The target was the UPF0225 protein SAMN05660964_00975 from Thiotrichales.

Target sequence: MSHCPCGSAQTYNQCCRMYHDGKTAPTAEALMRSRYSAYVLRNGAYLHRSWHSSTRPNKKSLLQLPSTDWLGLEIVRTEQGGEQDTQGIVEFIARYREGEQVGELHETSRFVKEGGKWFYVDGLAPP

Starting minibinder: HHREIRRLAIRIVDAYLDADEETLAARLRPALGEAVDFLDRNAPGALENPGGVENAELRGFARSVRDTIRAVDAGNSKEDIRPLMRRLIRFIPA

The two are predicted to dock like this:
């Protein structure tokens, strides 16, 4: 596949691979895209270290993620989360195939920057 | 509901991973209790009849919680419960 799983116009090697290999994601959106790619590639270690400790599952759980037929990621909107911010909101839709049906994971997610690194925290409660 | 289901699934699986055979029931019951409370609020009757729940994710979660409760009540070992934990892990992605 010549394009990154996250849906950017770049290849994996030019996009999410560098974050999986240790480069710090510069924005909340970049972290979100890199985490989606990690789900596609079943990179549980990356998911664990990019997950804020207050809400993070055990690493063993993330290393045992089952295969999911992810179909794509759509970034709906962002709020803050830029290079100079310490808080960020990313609303996304991730689609997956489940048998003959297409499922959706639609979440408005909160991200925080601590020690110069972005972390996924959790979803926002719906009104 | 996925956010809440994810949080609950994480708590159950973490409790399982932290337990040994002596503490298994004691560690799992509080996390299972939280899941029961959630299901009672959002899908009343789901634990008794998961097949009657229209939302597929809630239905699958209710079945997994019910089966885990039954296994704990029956005194099943960690090894016997492991497949149930693998079912719950499917709810964790975010």
């Amino acid at each position: 596949m010549s394009h990154c799983p996250c849906g950017s116009a770049q290849t994996y090697n030019q996009c999410c691979r560098m974050y999986h290999d240790g480069k710090t994601a510069p924005t909340a959106e970049a972290l979100m895209r890199s985490r989606y790619s990690a789900y596609v590639l079943r990179n549980g270690a990356y998911l664990h270290r990019s997950w804020h400790s207050s809400t993070r599952p055990n690493k063993k759980s993330l290393l045992q993620l089952p295969s999911t037929d992810w179909l794509g990621l759509e970034i709906v909107r962002t709020e803050q989360g830029g290079e100079q911010d310490t808080q960020g909101i990313v609303e996304f839709i991730a689609r997956y195939r489940e048998g003959e049906q297409v499922g959706e994971l639609h979440e408005t997610s909160r991200f925080v920057k601590e020690g110069g690194k972005w972390f996924y925290v959790d979803g926002l409660a719906p009104p | 509901h996925h956010r809440e289901i994810r949080r609950l699934a994480i708590r159950i699986v973490d409790a399982y991973l932290d337990a040994d055979e002596e503490t298994l029931a004691a560690r799992l019951r509080p996390a299972l209790g939280e899941a029961v409370d959630f299901l009672d609020r959002n899908a009343p009757g789901a634990l008794e009849n998961p097949g009657g729940v229209e939302n597929a994710e809630l239905r699958g979660f209710a079945r997994s919680v019910r089966d885990t409760i039954r296994a704990v009540d029956a005194g099943n070992s960690k090894e016997d419960i492991r497949p149930l934990m693998r079912r719950l892990i499917r709810f964790i992605p975010a």

All structures and binding outcomes described here were predicted by computer, and none was measured in a laboratory.

## Candidate 1: position 90

Tyrosine in place of Arg90, in the binder's fourth helix, came out behind the starting design in the prediction. Neither version could be placed reliably on the target, so no contacts explained the loss. The start remained the incumbent, the best design so far and the base for the next mutation.

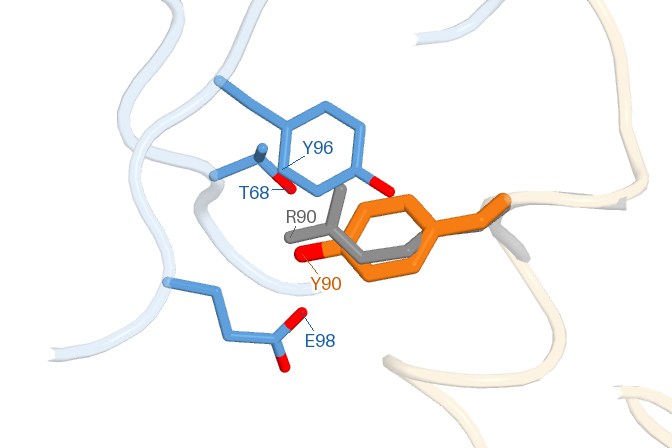
Tyrosine (orange) in place of Arg90 (gray), with the old binder laid onto the new pose and target Thr68, Tyr96 and Glu98 in blue. The close-ups each come from a single predicted structure, whose polar contacts are dashed; some don't hold up in repeat predictions, and the text doesn't count them.

## Candidate 2: position 93

Tyrosine in place of Pro93, in the binder's C-terminal loop, left the prediction essentially unchanged. The binding geometry was uncertain with either ring, and proline stayed.

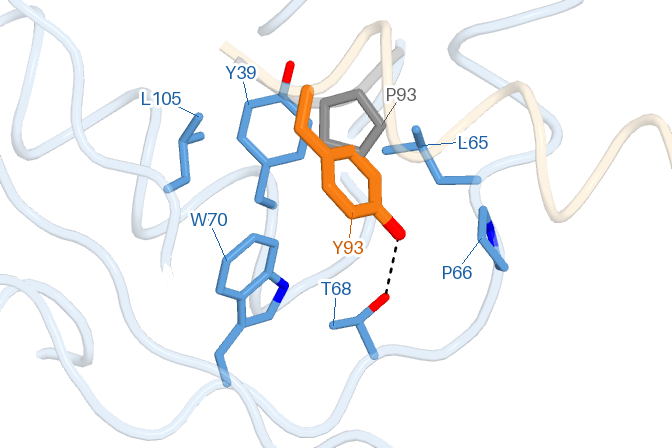
Tyrosine in place of Pro93, with target residues including Tyr39, Trp70 and Leu105.

## Candidate 3: position 14

With tyrosine in place of Asp14, in the first helix, the binder underperformed in silico. A small acid had become a bulky aromatic, but without a dependable model of either complex, the cost could not be assigned to charge or size.

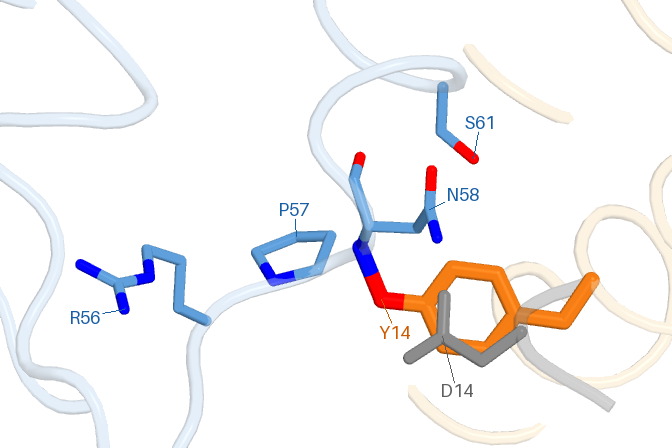
Tyrosine in place of Asp14, with target Arg56, Pro57, Asn58 and Ser61.

## Candidate 4: position 6

Glutamate in place of Arg6 weakened the modelled interaction. The mutation reversed a charge on the binder's first helix, though neither version settled into a position clear enough to show what that charge faced.

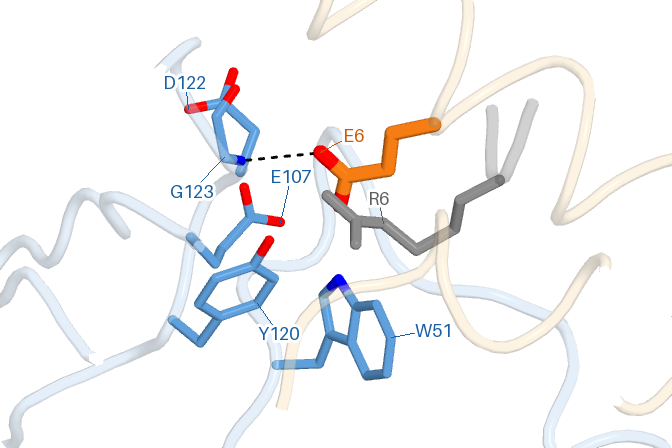
Glutamate in place of Arg6, with target residues including Glu107, Tyr120 and Asp122.

## Candidate 5: position 6

A design with tyrosine in place of Arg6 was expected to be a weaker binder than the incumbent. Its placement was again unresolved. Both an acidic and a neutral replacement had now lost, hinting that positive charge was useful here.

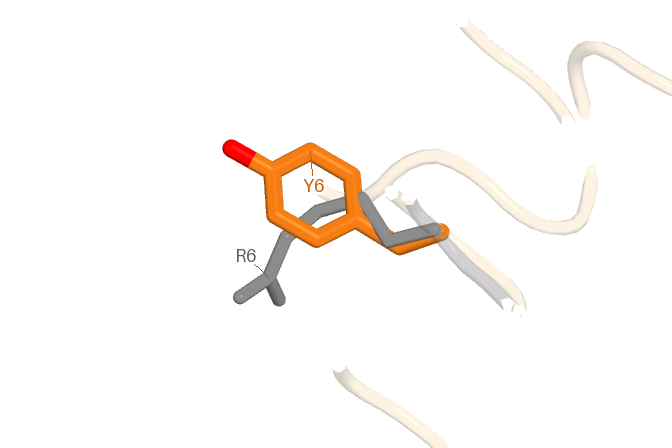
Tyrosine in place of Arg6, with the old binder laid onto the new pose and no target residue near enough to draw.

## Candidate 6: position 17

Phenylalanine in place of Leu17, in the first helix, came out far ahead in the prediction. Where the leucine version had no reliable placement, this one had a defined interface, with Phe17 lying against the target's helical Lys60, Ser61 and Gln64. Those residues are polar, but their carbon atoms offer a surface that a broad, flat ring plausibly covered better than a branched leucine. This became the incumbent.

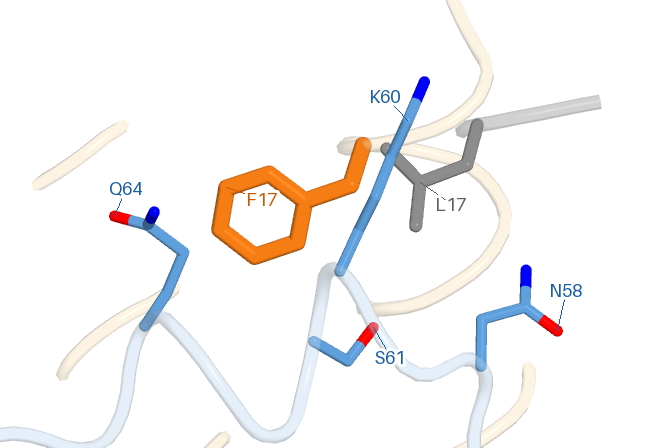
Phenylalanine in place of Leu17, with target Asn58, Lys60, Ser61 and Gln64.

## Candidate 7: positions 3 and 93

Lysine in place of Arg3, together with phenylalanine in place of Pro93, tied with the incumbent in silico. Lys3 preserved the salt bridge to target Asp122 and the packing against Leu124, and lacked arginine's close approach to the target's like-charged Arg110. Phe93 met target Tyr39 and Trp70 as proline had, while binder Ala94 gained contact with target Trp51. Both replacements seemed largely to repeat the old jobs, and neither was kept.

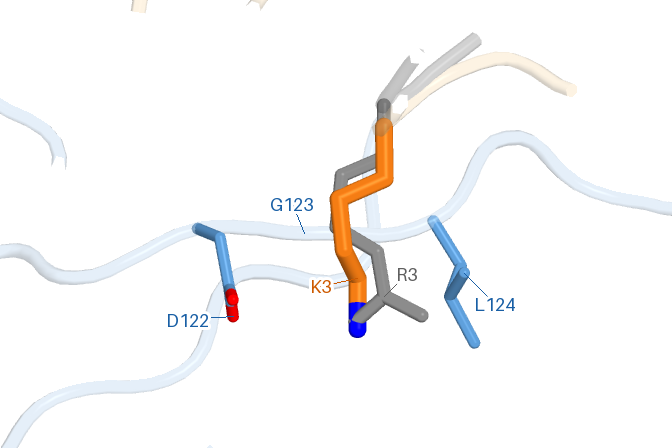
Lysine in place of Arg3, with target Asp122, Gly123 and Leu124.

## Candidate 8: positions 2 and 13

With tyrosine in place of His2 and asparagine in place of Val13, both in the first helix, the modelled interaction got weaker. Tyr2 retained histidine's contacts, including the hydrogen bond to target Glu107, and added target Gly123. Residue 13 only grazed target Ser61 either way.

The losses lay farther off: binder Ile89 left target Pro66, binder Pro93 left target Trp70, and the binder's Ala94 backbone lost its hydrogen bond to target Tyr39. The binder may have shifted, but neither mutation could be blamed individually.

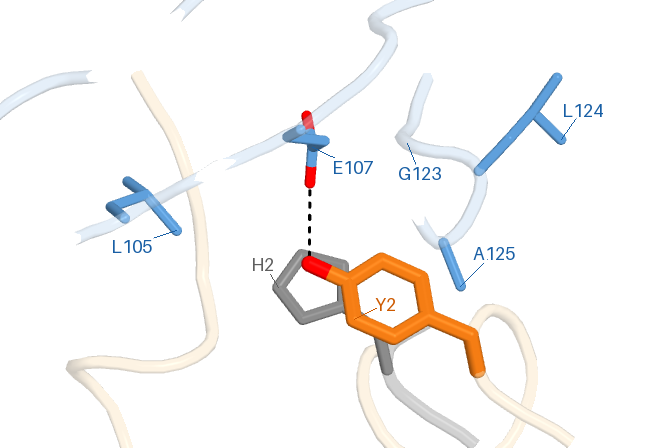
Tyrosine in place of His2, with target residues including Glu107, Gly123, Leu124 and Ala125.

## Candidate 9: position 76

Lysine in place of Asn76, in a binder loop, underperformed in silico. Neither side chain touched the target consistently, so the contacts offered no explanation. Asparagine often suits tight turns, which made an effect on the binder's own shape one possibility.

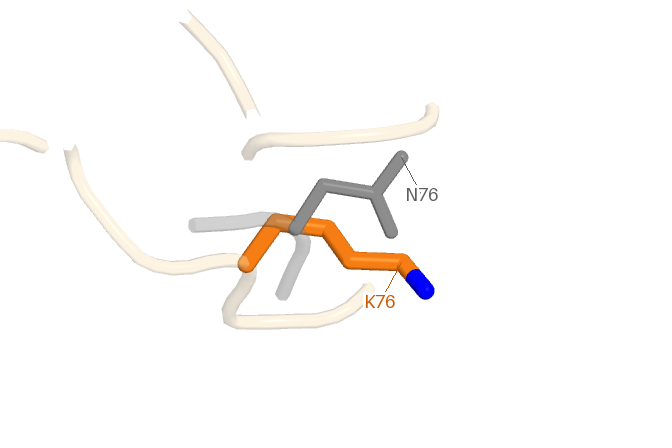
Lysine in place of Asn76, with no target residue close enough to show.

## Candidate 10: position 93

Alanine in place of Pro93 came out behind in the prediction. Proline had rested against target Tyr39 and Trp70, whereas alanine reached only Tyr39, and the backbone of binder Ala94 lost its hydrogen bond to target Arg35. Since the pair containing Phe93 had held level, reduced side-chain surface seemed a likelier cause than lost rigidity alone.

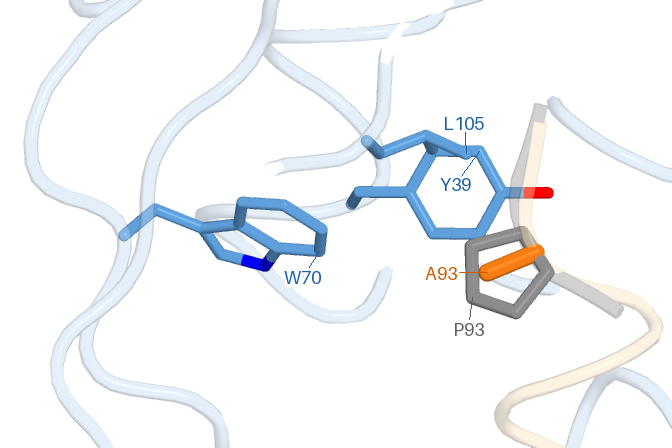
Alanine in place of Pro93, with target Tyr39, Trp70 and Leu105.

## Candidate 11: positions 2 and 10

Combining tryptophan in place of His2 with methionine in place of Ile10 gave what was expected to be a far weaker binder. In the incumbent, His2 hydrogen-bonded to target Glu107 and lay against Leu124 and Ala125, while Ile10 covered target Pro57. Afterwards, the complex could no longer be modelled with confidence. The indole might have been too large, or methionine too flexible, but the two were not tested separately.

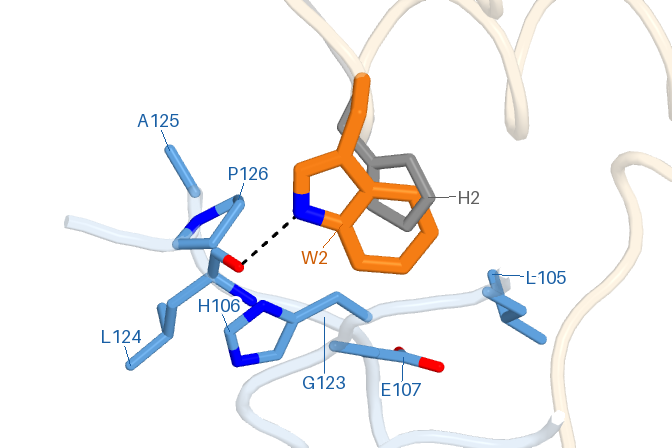
Tryptophan in place of His2, with target residues including Glu107, Leu124 and Ala125.

## Candidate 12: position 17

Glutamate in place of Phe17 made the modelled interaction weaker. It still touched target Lys60, Ser61 and Gln64, and even added a hydrogen bond from its backbone to Lys60, but formed no salt bridge. Taken with the leucine result, this suggested that the patch favored an aromatic face, despite the apparent invitation of a nearby positive charge. Phe17 stayed.

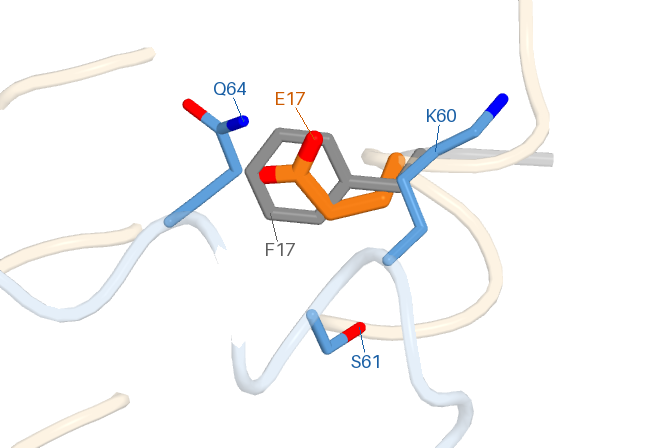
Glutamate in place of Phe17, with target Lys60, Ser61 and Gln64.

## Candidate 13: position 93

Methionine in place of Pro93 made no real difference in silico. It maintained the packing against target Tyr39 and Trp70 and extended to Pro66, while binder Arg3 slipped away from target Leu124. The position apparently tolerated larger hydrophobic residues without profiting from them, and proline was retained.

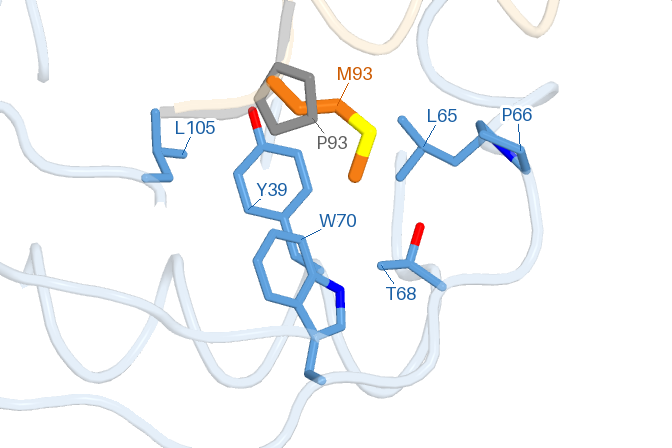
Methionine in place of Pro93, with target residues including Tyr39, Pro66 and Trp70.

## Candidate 14: position 89

Tryptophan in place of Ile89, in the fourth helix, outperformed the incumbent in silico. Isoleucine had touched target Leu65 and Pro66, and the indole spread further, onto Ser61 and Leu62. Fuller coverage of this largely hydrophobic patch probably explained the gain, which came even though binder Arg3 lost contact with target Leu124. Trp89 was carried forward alongside Phe17.

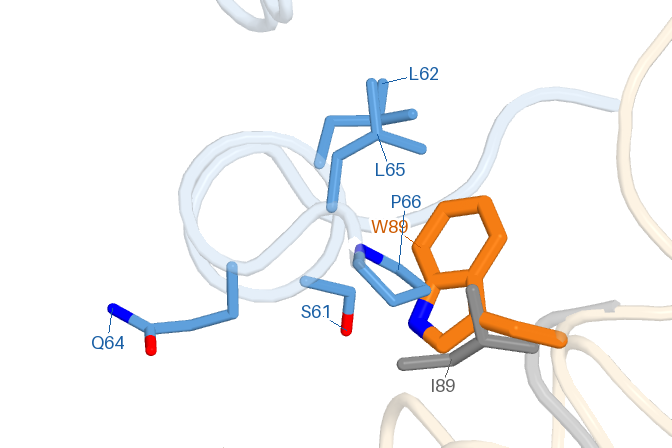
Tryptophan in place of Ile89, with target Ser61, Leu62, Gln64, Leu65 and Pro66.

## Candidate 15: position 94

Proline in place of Ala94, the binder's last residue, finished about level with the new incumbent in the prediction. Alanine had made backbone hydrogen bonds to target Arg35 and Tyr39 and touched Tyr120. Proline exchanged these for packing against target Tyr39, Trp70, Phe92 and Leu105.

Elsewhere, binder Ile92 gained target Trp51, binder Pro93 traded target Tyr39 for Glu107, and binder His2 and Phe17 lost packing with target Glu107 and Lys60, respectively. Gains and losses appeared to cancel, and the candidate was set aside.

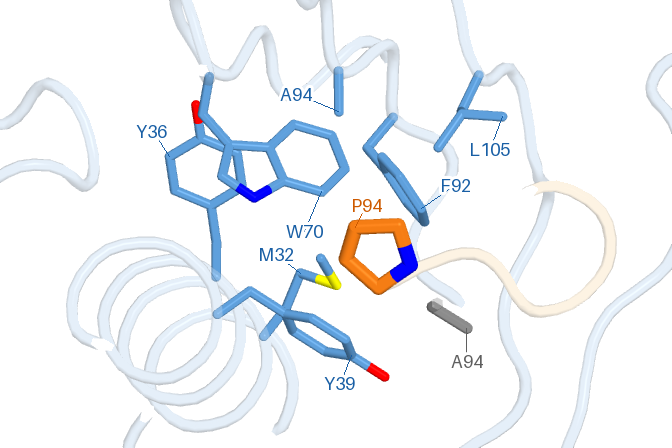
Proline in place of binder Ala94, with target residues including Tyr39, Trp70, Phe92 and Leu105.

## Candidate 16: position 13

With leucine in place of Val13, the design was expected to bind more weakly. Both side chains merely brushed target Ser61, so the local contact explained little. Binder Arg6, Ile92 and Pro93 picked up packing elsewhere, but His2 stopped packing against target Glu107, and Pro93 left target Tyr39 and Trp70. The larger residue may have altered how the binder sat.

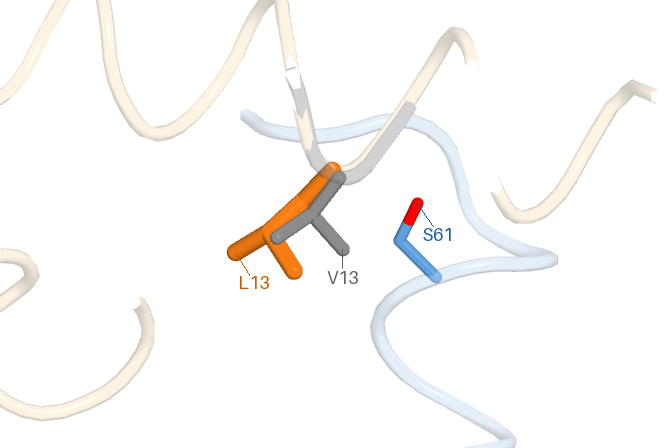
Leucine in place of Val13, with target Ser61.

## Candidate 17: positions 86 and 94

Aspartate in place of Arg86, in the fourth helix, plus proline in place of Ala94 came out ahead in the prediction. Asp86 touched target Pro66 just as arginine had. Pro94 again traded backbone hydrogen bonds for hydrophobic packing, now including target Tyr36, while binder Pro93 left target Tyr39 and Trp70. Binder Arg6 gained contact with target Asp122 and a hydrogen bond to the Gly123 backbone, and binder Arg82 moved its hydrogen bond to the backbone of target Gln64.

Because Pro94 alone had been neutral on the same incumbent, Asp86 seemed to make the difference, by itself or in cooperation with proline. Its unchanged contact did not reveal why. Both mutations were kept.

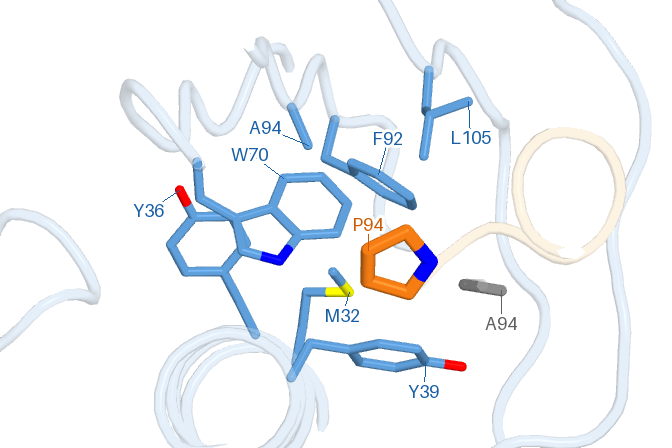
Proline in place of binder Ala94, with target residues including Tyr36, Tyr39, Trp70, Phe92 and Leu105.

## Candidate 18: position 6

Lysine in place of Arg6 strengthened the modelled interaction. It preserved the salt bridge to target Glu107 and the hydrogen bond to Tyr120, and now lay against that tyrosine, giving up target Asp122 and Gly123. At the binder's other end, Arg90 gained a hydrogen bond to target Thr68, the Ile92 and Pro93 backbones bonded to target Tyr39, and Pro94 left target Trp70 and Leu105.

Unlike glutamate and tyrosine, lysine kept the positive charge, and its smaller tip may have let the binder seat more comfortably. Lys6 was adopted.

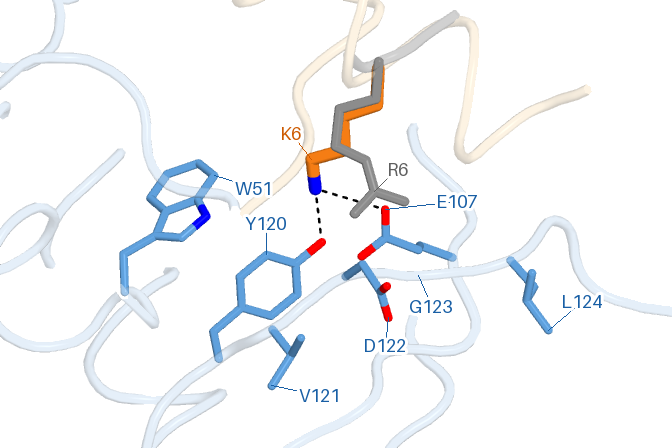
Lysine in place of Arg6, with target residues including Glu107, Tyr120, Asp122 and Gly123.

## The resulting design and the target's preferences

Candidate 18 was the overall best and was expected to be a far stronger binder than the start. It carried Lys6, Phe17, Asp86, Trp89 and Pro94, and its interface was predicted with confidence.

Final sequence: HHREIKRLAIRIVDAYFDADEETLAARLRPALGEAVDFLDRNAPGALENPGGVENAELRGFARSVRDTIRAVDAGNSKEDIRPLMDRLWRFIPP

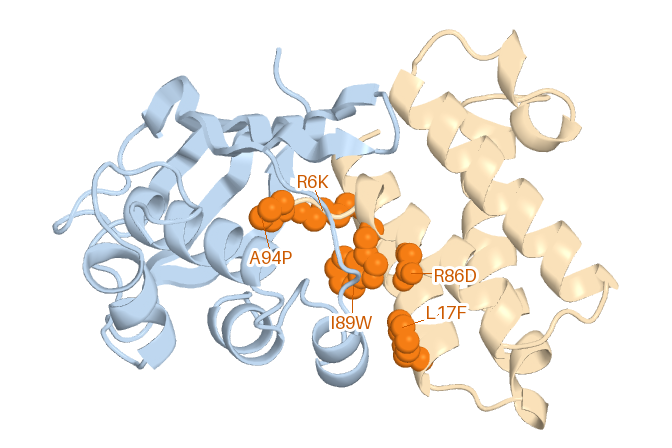
The whole final complex, with the target pale blue, the binder pale orange and side chains that differ from the start as orange spheres.

The predictions favored aromatic side chains along the target's stretch from Lys60 to Pro66: phenylalanine at binder position 17 above all, then tryptophan at 89. Facing target Glu107 and Tyr120, they favored a positive charge at position 6, preferably lysine. The binder's tail suited nonpolar residues near target Tyr39 and Phe92, with proline or something larger at 93, while proline at 94 came out ahead only alongside aspartate at 86.

Other binder residues supported the modelled interface. His2 hydrogen-bonded to target Glu107, Arg3 paired with target Asp122, and Ile10 covered target Pro57. Asp14 and Asp18 bonded to target Asn58, and Arg90 to target Thr68 and Tyr96.

The predictions argued against glutamate at binder positions 6 or 17, tyrosine at 6, 14 or 90, alanine at 93, and the paired replacements involving His2, especially tryptophan there with methionine at 10. They also favored leaving Val13 and Asn76 alone, even though those residues made little or no contact with the target.